# A nanobody against a GIY-YIG nuclease family protein

The target is a GIY-YIG nuclease family protein from Bacteroidota, possibly a single domain of it. The site is a beta strand together with the helices and loops beside it.

Target sequence: MFFVYVIKSRNFEFLYKGHCQDLEERLKQHNAGQTKSIKSYIPFDLIYHEQFESRPEAIKREKYFKSAAGRRYLKSKLAP

Starting nanobody: QVQLVETGGGLVQAGGSLRLSCAASGRTLSSYHIAWFRQAPGTEREFVALIYTFGMTQYADSVKGRFVISRDNDKNMAYLQMNSLKSEDTAIYYCGAVDSRRPLYGYRPGSYDYWGQGTQVTVSS

In silico complex, binder last:
Amino acid sequence: MFFVYVIKSRNFEFLYKGHCQDLEERLKQHNAGQTKSIKSYIPFDLIYHEQFESRPEAIKREKYFKSAAGRRYLKSKLAP
Amino acid sequence: QVQLVETGGGLVQAGGSLRLSCAASGRTLSSYHIAWFRQAPGTEREFVALIYTFGMTQYADSVKGRFVISRDNDKNMAYLQMNSLKSEDTAIYYCGAVDSRRPLYGYRPGSYDYWGQGTQVTVSS
């Protein structure tokens, strides 16, 4: 089981997208500062995820979320 | 189809505790993410707490450290233990559920497919 996720900084307008097999463990790793490029935005909350049966599907979806089209999709999906 | 019923609401003095229950029927909750939301008169439903199928929990800042969400899949129940209650916690509390295979924006009421009818919690000073 694989997940594509979006985490949001509690204190900043900042989103990070990734994939993993364990959402809880991955969120703990981010909040422990193990992803150096985003550690200045800690703490994070998990705000969105999608589930996939295979890793290739999750990677493809993550690449989409990181594209211009994917950012527009997420802006619309996550709007109030 | 899942049917949800909240119980455990009531009148309590500030500083007191209540435990809310969310009983499910029709389907087992084991494949569902479960959340509690609340609504005071004249406001939108506000996120309170979320428990995922895999056990991870998330809380609104306003209740963190005071409320504990839990689930008992064997009994098909979810719970919200509310401690150190404040007058601002006064609201109708709703449990919501969504199949874990669905995309989830967990803070948003629209992500949940099933809702109970709610239970009133009133905190007096």

Numbering runs sequentially along each chain, with no antibody scheme. The target's strand spans Asp45 to Gln51, and the nanobody approaches it with its three binding loops, CDR1, CDR2 and CDR3. Every structure here is modeled, and every statement about binding is a prediction from those models, not a measurement. Each mutant is made from, and compared with, the best nanobody so far, called the working design.

## The loops facing the target's His49 and Leu23

What happens when the nanobody takes Tyr52→Phe/Phe54→Tyr/Pro103→Glu? Predicted affinity falls sharply. Originally, Tyr52 rests against the target's Leu46 and His49, Phe54 against its Leu23, and Pro103 against its Tyr48 and Glu50. The mutant has no reliable pose. A glutamate near target Glu50 could be repelled, but we cannot separate the three mutations.

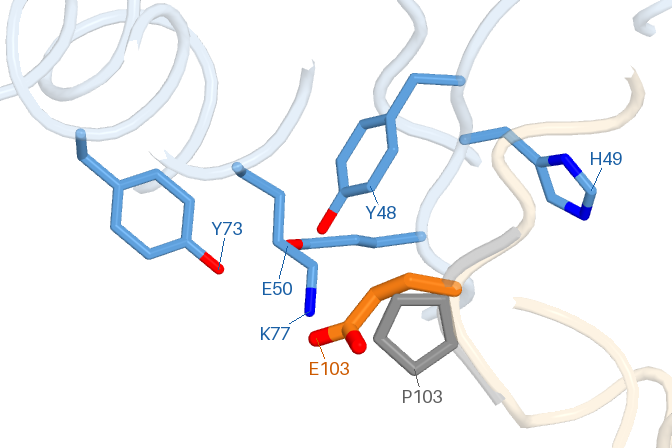
Pro103→Glu laid onto the earlier pose, with the old side chain gray, the new one orange, and target residues including Tyr48, His49 and Glu50 blue. Only one of the repeated predictions is pictured each time, with dashes for its possible hydrogen bonds; some don't hold up in repeat predictions, and the text doesn't count them.

What about Phe54→Leu alone, in CDR2? This is predicted to diminish binding greatly. The phenylalanine lies against target Leu23, while the leucine mutant cannot be placed with confidence. Both side chains are hydrophobic, so the ring's size or flat shape may matter.

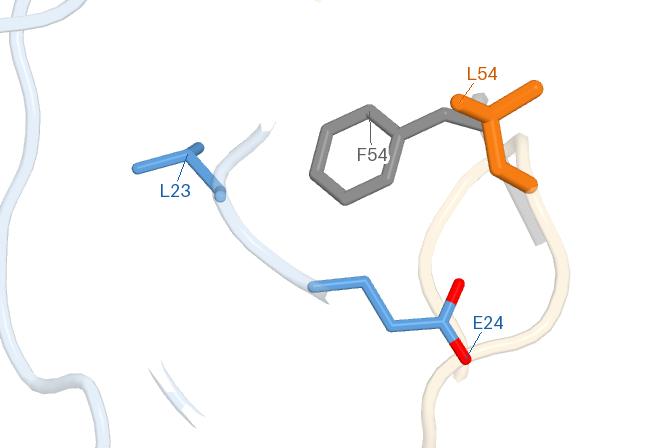
Phe54→Leu beside the target's Leu23 and Glu24.

How does CDR1 respond to His33→Thr? Predicted affinity falls steeply. The histidine both touches target His49 and hydrogen-bonds to it, and with threonine no dependable pose emerges. Threonine can form hydrogen bonds too, but it is probably too short to reach.

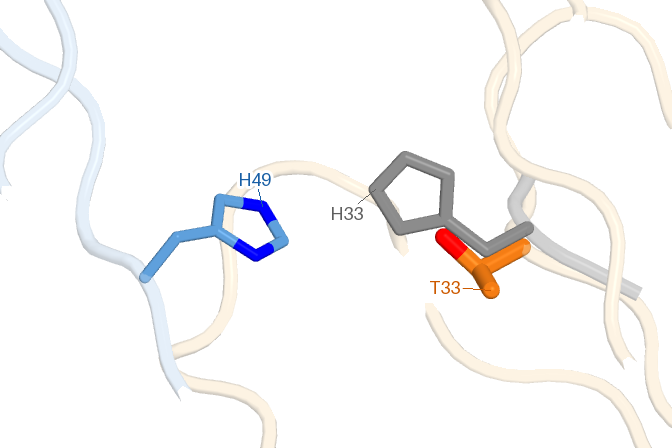
His33→Thr with the target's His49.

And Leu104→Thr, in CDR3? It is predicted to diminish binding. Leu104 makes a backbone-to-backbone hydrogen bond with target His49 and also lies against that residue. The mutant's placement is uncertain, but threonine has the same backbone groups, which suggests that the smaller, more polar side chain is responsible.

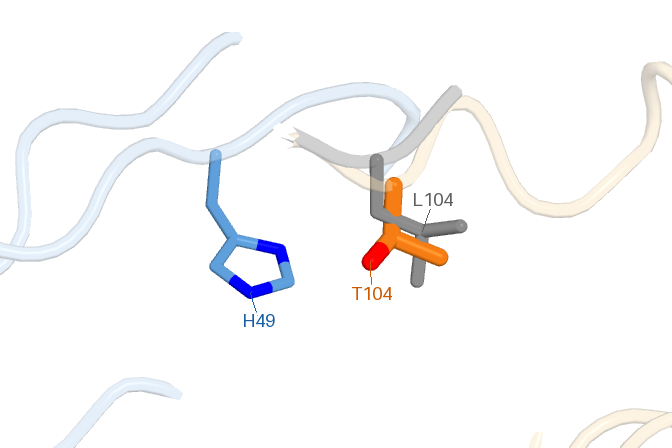
Leu104→Thr laid onto the earlier pose, next to the target's His49.

Suppose we combine Tyr52→Leu/Phe54→Met/Leu104→Tyr: what follows? Predicted affinity falls. CDR2 gives up two rings that meet the target's Leu23, Leu46 and His49, while CDR3 acquires a bulky one near that same histidine. Without a trustworthy pose, the cost cannot be assigned to any one mutation.

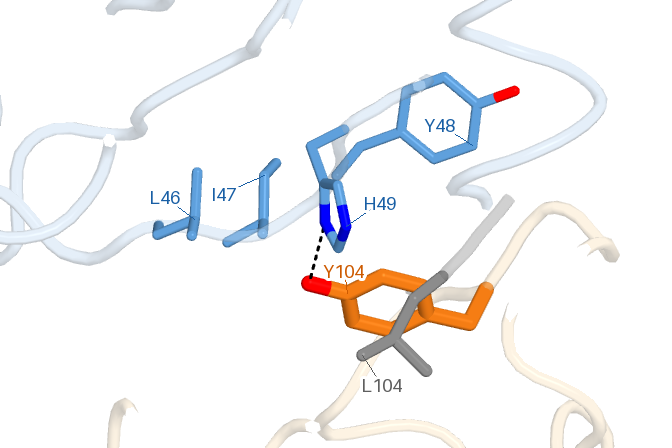
Leu104→Tyr along the target's Leu46, Ile47, Tyr48 and His49.

What would you expect from His33→Tyr? Predicted affinity holds about level, and the mutation is not kept. Tyrosine still hydrogen-bonds to target His49, which fits the idea that this position needs reach. The pose shifts, however. Nanobody Phe54 and Pro103 gain contact with target Leu46 and Leu78 respectively, while nanobody Tyr52 leaves target His49 and Met56 leaves target Leu46. The nanobody's Gln58 moves its hydrogen bond from the target's Leu46 backbone to its Asp45. These gains and losses appear to cancel.

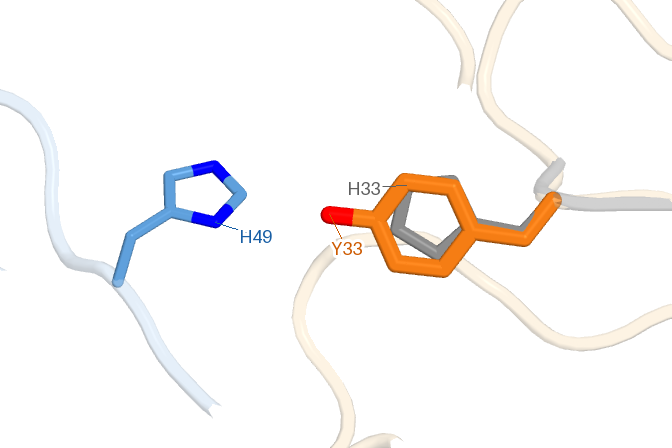
His33→Tyr at the target's His49, with the old nanobody laid onto the new pose.

Where does Tyr52→Thr/Pro103→Ile/Leu104→Pro take us? To a large fall in predicted affinity, so the starting nanobody remains the working design. All three original residues sit on the target's strand, and the mutant finds no convincing pose. Proline lacks a backbone NH and could disrupt pairing with target His49, though this mutant does not test that separately.

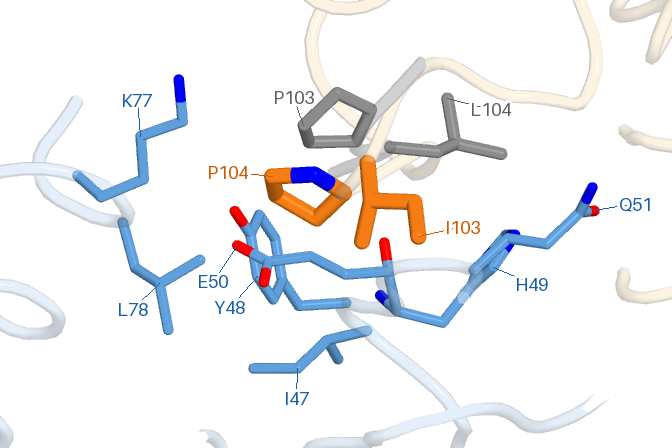
Pro103→Ile/Leu104→Pro laid onto the earlier pose, near the target's Ile47 to Gln51, Lys77 and Leu78.

## Along the strand and its flanking helices

What does Ser100→Glu do in CDR3? It is predicted to boost binding, and it enters the working design. Serine only grazes the target's His49 and Gln51, and glutamate only grazes that Gln51. The side chain is now longer and negatively charged, but the contacts do not explain the gain.

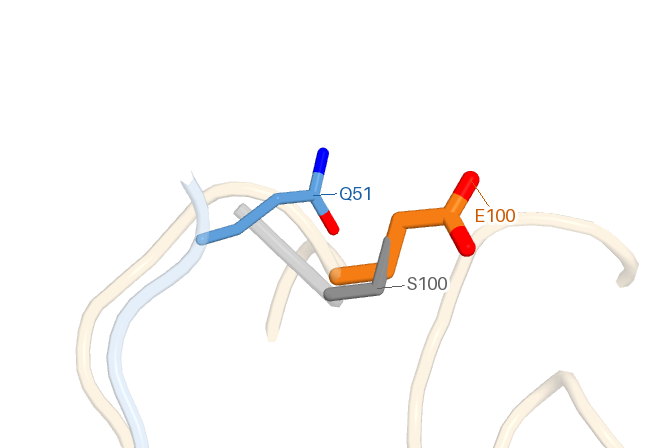
Ser100→Glu near the target's Gln51.

Now, how does Tyr52→Phe fare by itself? Predicted affinity falls, so tyrosine stays. Without its hydroxyl, the ring keeps target Leu46 but loses target His49, and nanobody Pro103 parts from target Glu50. New contacts from the nanobody's Gln58 and Tyr107 to target Asp45 apparently do not compensate. The hydroxyl may help seat the ring beside the polar histidine.

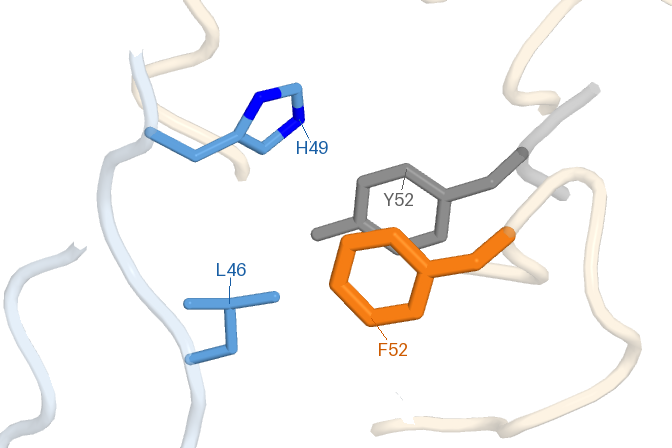
Tyr52→Phe with the target's Leu46 and His49.

What about the same exchange in CDR3, Tyr105→Phe? Here predicted affinity rises, and the mutation is carried forward. Tyrosine touches the target's Ile47, Tyr48 and Leu78 and hydrogen-bonds to the Leu78 backbone. Phenylalanine gives up that bond and the Ile47 contact, settling among the target's Tyr48, Tyr73, Leu74, Lys77 and Leu78. This pocket of rings and aliphatic chains probably prefers a wholly nonpolar occupant. Elsewhere, nanobody Arg101 now meets target Gln51, and nanobody Tyr107 gains a hydrogen bond to target Asp45.

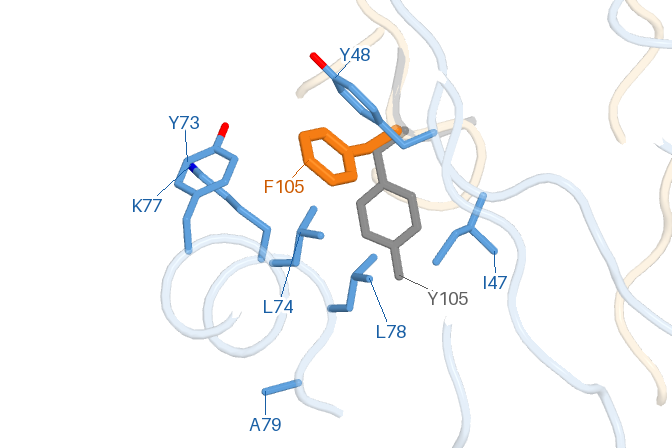
Tyr105→Phe among target residues including Tyr48, Tyr73, Leu74, Lys77 and Leu78.

Back in CDR2, what comes of Phe54→Asn? It is predicted to diminish binding severely. In the working design the ring lies across the target's Leu23 and Glu24, whereas the mutant cannot be positioned reliably. Neither a polar amide nor the earlier leucine replaces phenylalanine, which points toward a need for a large ring.

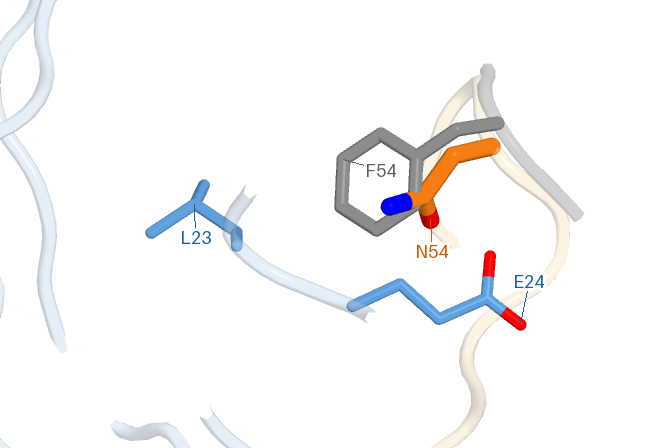
Phe54→Asn beside the target's Leu23 and Glu24.

How does CDR3 take Arg102→Ala/Gly106→Val/Arg108→Leu? Predicted affinity rises, and all three join the working design. Arg102 has no lasting contact, and alanine just brushes target His49. Gly106 hardly reaches target Ile47, but valine presses against it and pairs with it through a backbone hydrogen bond. Arg108 hydrogen-bonds to the backbone of the target's Lys77 and Ala79 and touches its Leu78, while leucine simply leans on that Lys77.

Nanobody Tyr107 also gains contact with target Ile47, while in CDR2 Tyr52 and Met56 release target Leu46 and Phe54 releases target Leu23. Valine favors strand conformations, so extended backbone pairing is an appealing explanation, but the credit belongs to the set.

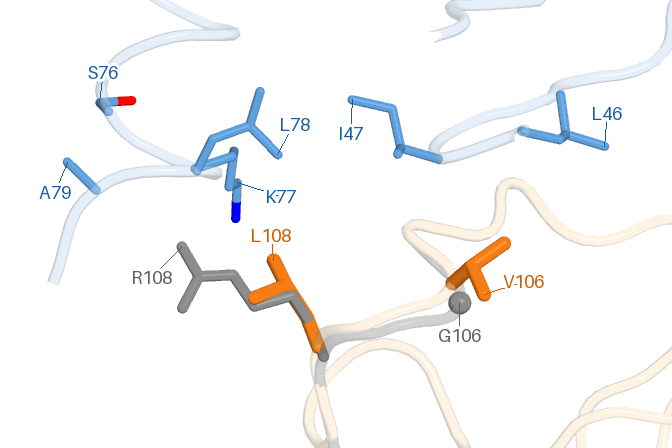
Gly106→Val/Arg108→Leu with target residues including Ile47, Lys77, Leu78 and Ala79.

## The loop margins and the pocket at the target's Tyr48

What is the effect of Thr57→Lys in CDR2? Predicted binding is essentially unchanged, and threonine stays. Neither residue holds a contact with the target, so the added charge seems to have no partner there.

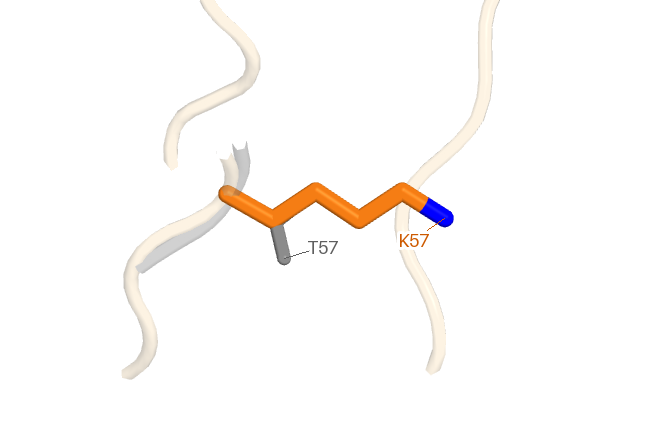
Thr57→Lys, with no target residue near enough to draw.

And Asp99→Ser, which removes a charge from CDR3? Predicted affinity stays about where it is, as does the working design. Neither aspartate nor serine engages the target consistently, a reminder that a residue can belong to a binding loop without belonging to the interface.

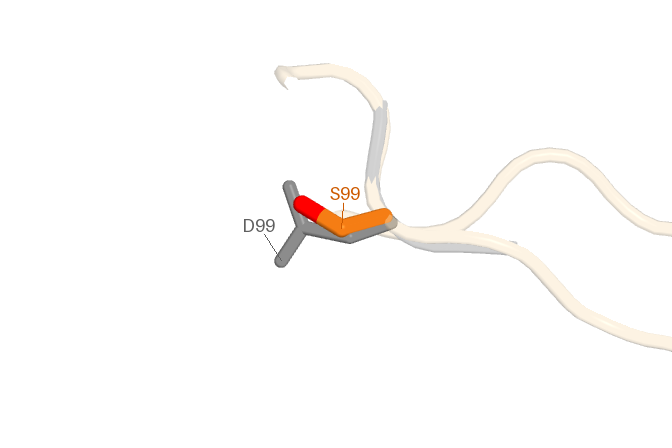
Asp99→Ser, with no target residue within drawing range.

Which way does Phe105→Asn move things? Predicted affinity falls, and phenylalanine is retained. The ring contacts the target's Tyr48, Tyr73, Leu74 and Lys77. Asparagine touches the target's Tyr48 and Leu78 and hydrogen-bonds to its Lys77 backbone, but misses Tyr73 and Leu74. Nanobody Leu108 also slips from target Lys77 to Pro80. Both tyrosine and asparagine make a hydrogen bond here and both trail phenylalanine, so filling the pocket seems to count for more.

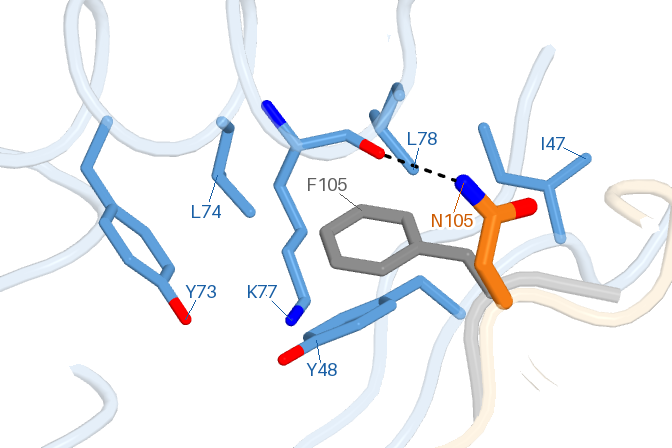
Phe105→Asn among target residues including Tyr48, Tyr73, Leu74, Lys77 and Leu78.

What does Leu29→Ile bring to CDR1? No appreciable change in predicted affinity, so it is left out. Neither isomer keeps contact with the target, which presumably explains why moving the branch point matters so little.

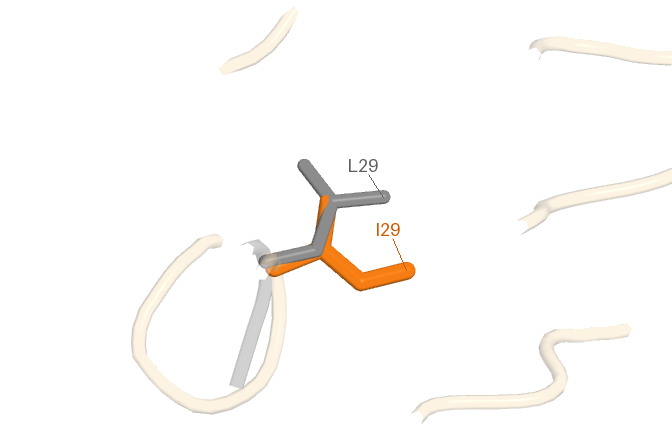
Leu29→Ile, with no target residue close enough to show.

How about Tyr52→His/Phe105→Met/Val106→Trp? Together they are predicted to diminish binding greatly, and none is kept. The original residues respectively touch target His49, fill the pocket and pair with target Ile47. The mutant yields no credible pose. Tryptophan might crowd the strand and methionine might fill the pocket less well, but neither effect is isolated.

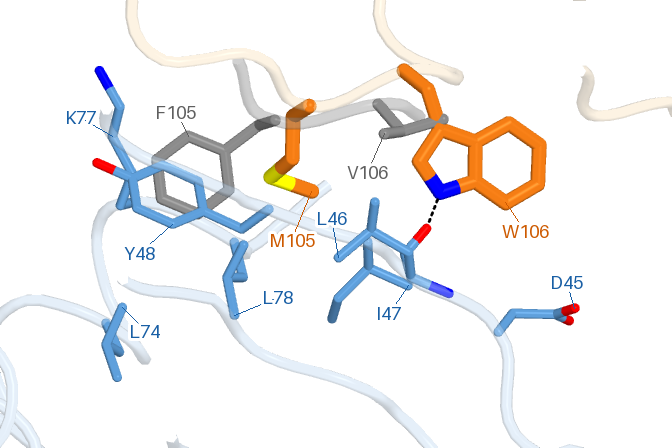
Phe105→Met/Val106→Trp near the target's Asp45 to Tyr48, Leu74, Lys77 and Leu78.

## The whole interface

The best design carries Ser100→Glu/Arg102→Ala/Tyr105→Phe/Gly106→Val/Arg108→Leu, and its predicted affinity is far above that of the starting nanobody, with a confidently modeled interface.

Final nanobody: QVQLVETGGGLVQAGGSLRLSCAASGRTLSSYHIAWFRQAPGTEREFVALIYTFGMTQYADSVKGRFVISRDNDKNMAYLQMNSLKSEDTAIYYCGAVDERAPLFVYLPGSYDYWGQGTQVTVSS

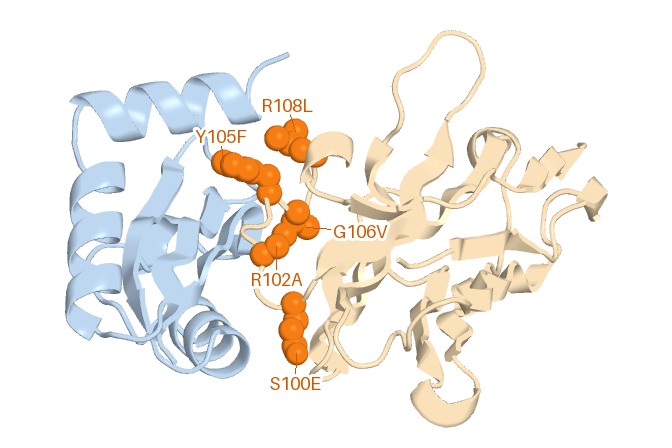
The final complex, with the target pale blue, the nanobody pale orange, and side chains that differ from the start as orange spheres.

So what does this target want? The predictions favor a CDR3 that pairs with its strand, Leu104 with target His49 and Val106 with target Ile47, while Pro103 covers target Tyr48 and Glu50. They favor a nonpolar ring at nanobody position 105, in the pocket formed by the target's Tyr48, Tyr73, Leu74 and Lys77. The nanobody's Ala102, Val106 and Leu108 are favored as a group, and its Glu100 for reasons the contacts leave open.

Outside CDR3, the models keep nanobody Tyr52 on target His49, a hydrogen bond from Gln58 to the target's Leu46 backbone, and a salt bridge from Asp61 to target Arg10, though the last two are untested by mutation. They also favor histidine or tyrosine at nanobody position 33 and phenylalanine at 54, even though neither position is a main contact in the final complex. What they advise against in the nanobody is threonine at 33 or 104, losing the hydroxyl at 52, smaller side chains at 54, and polar groups at 105.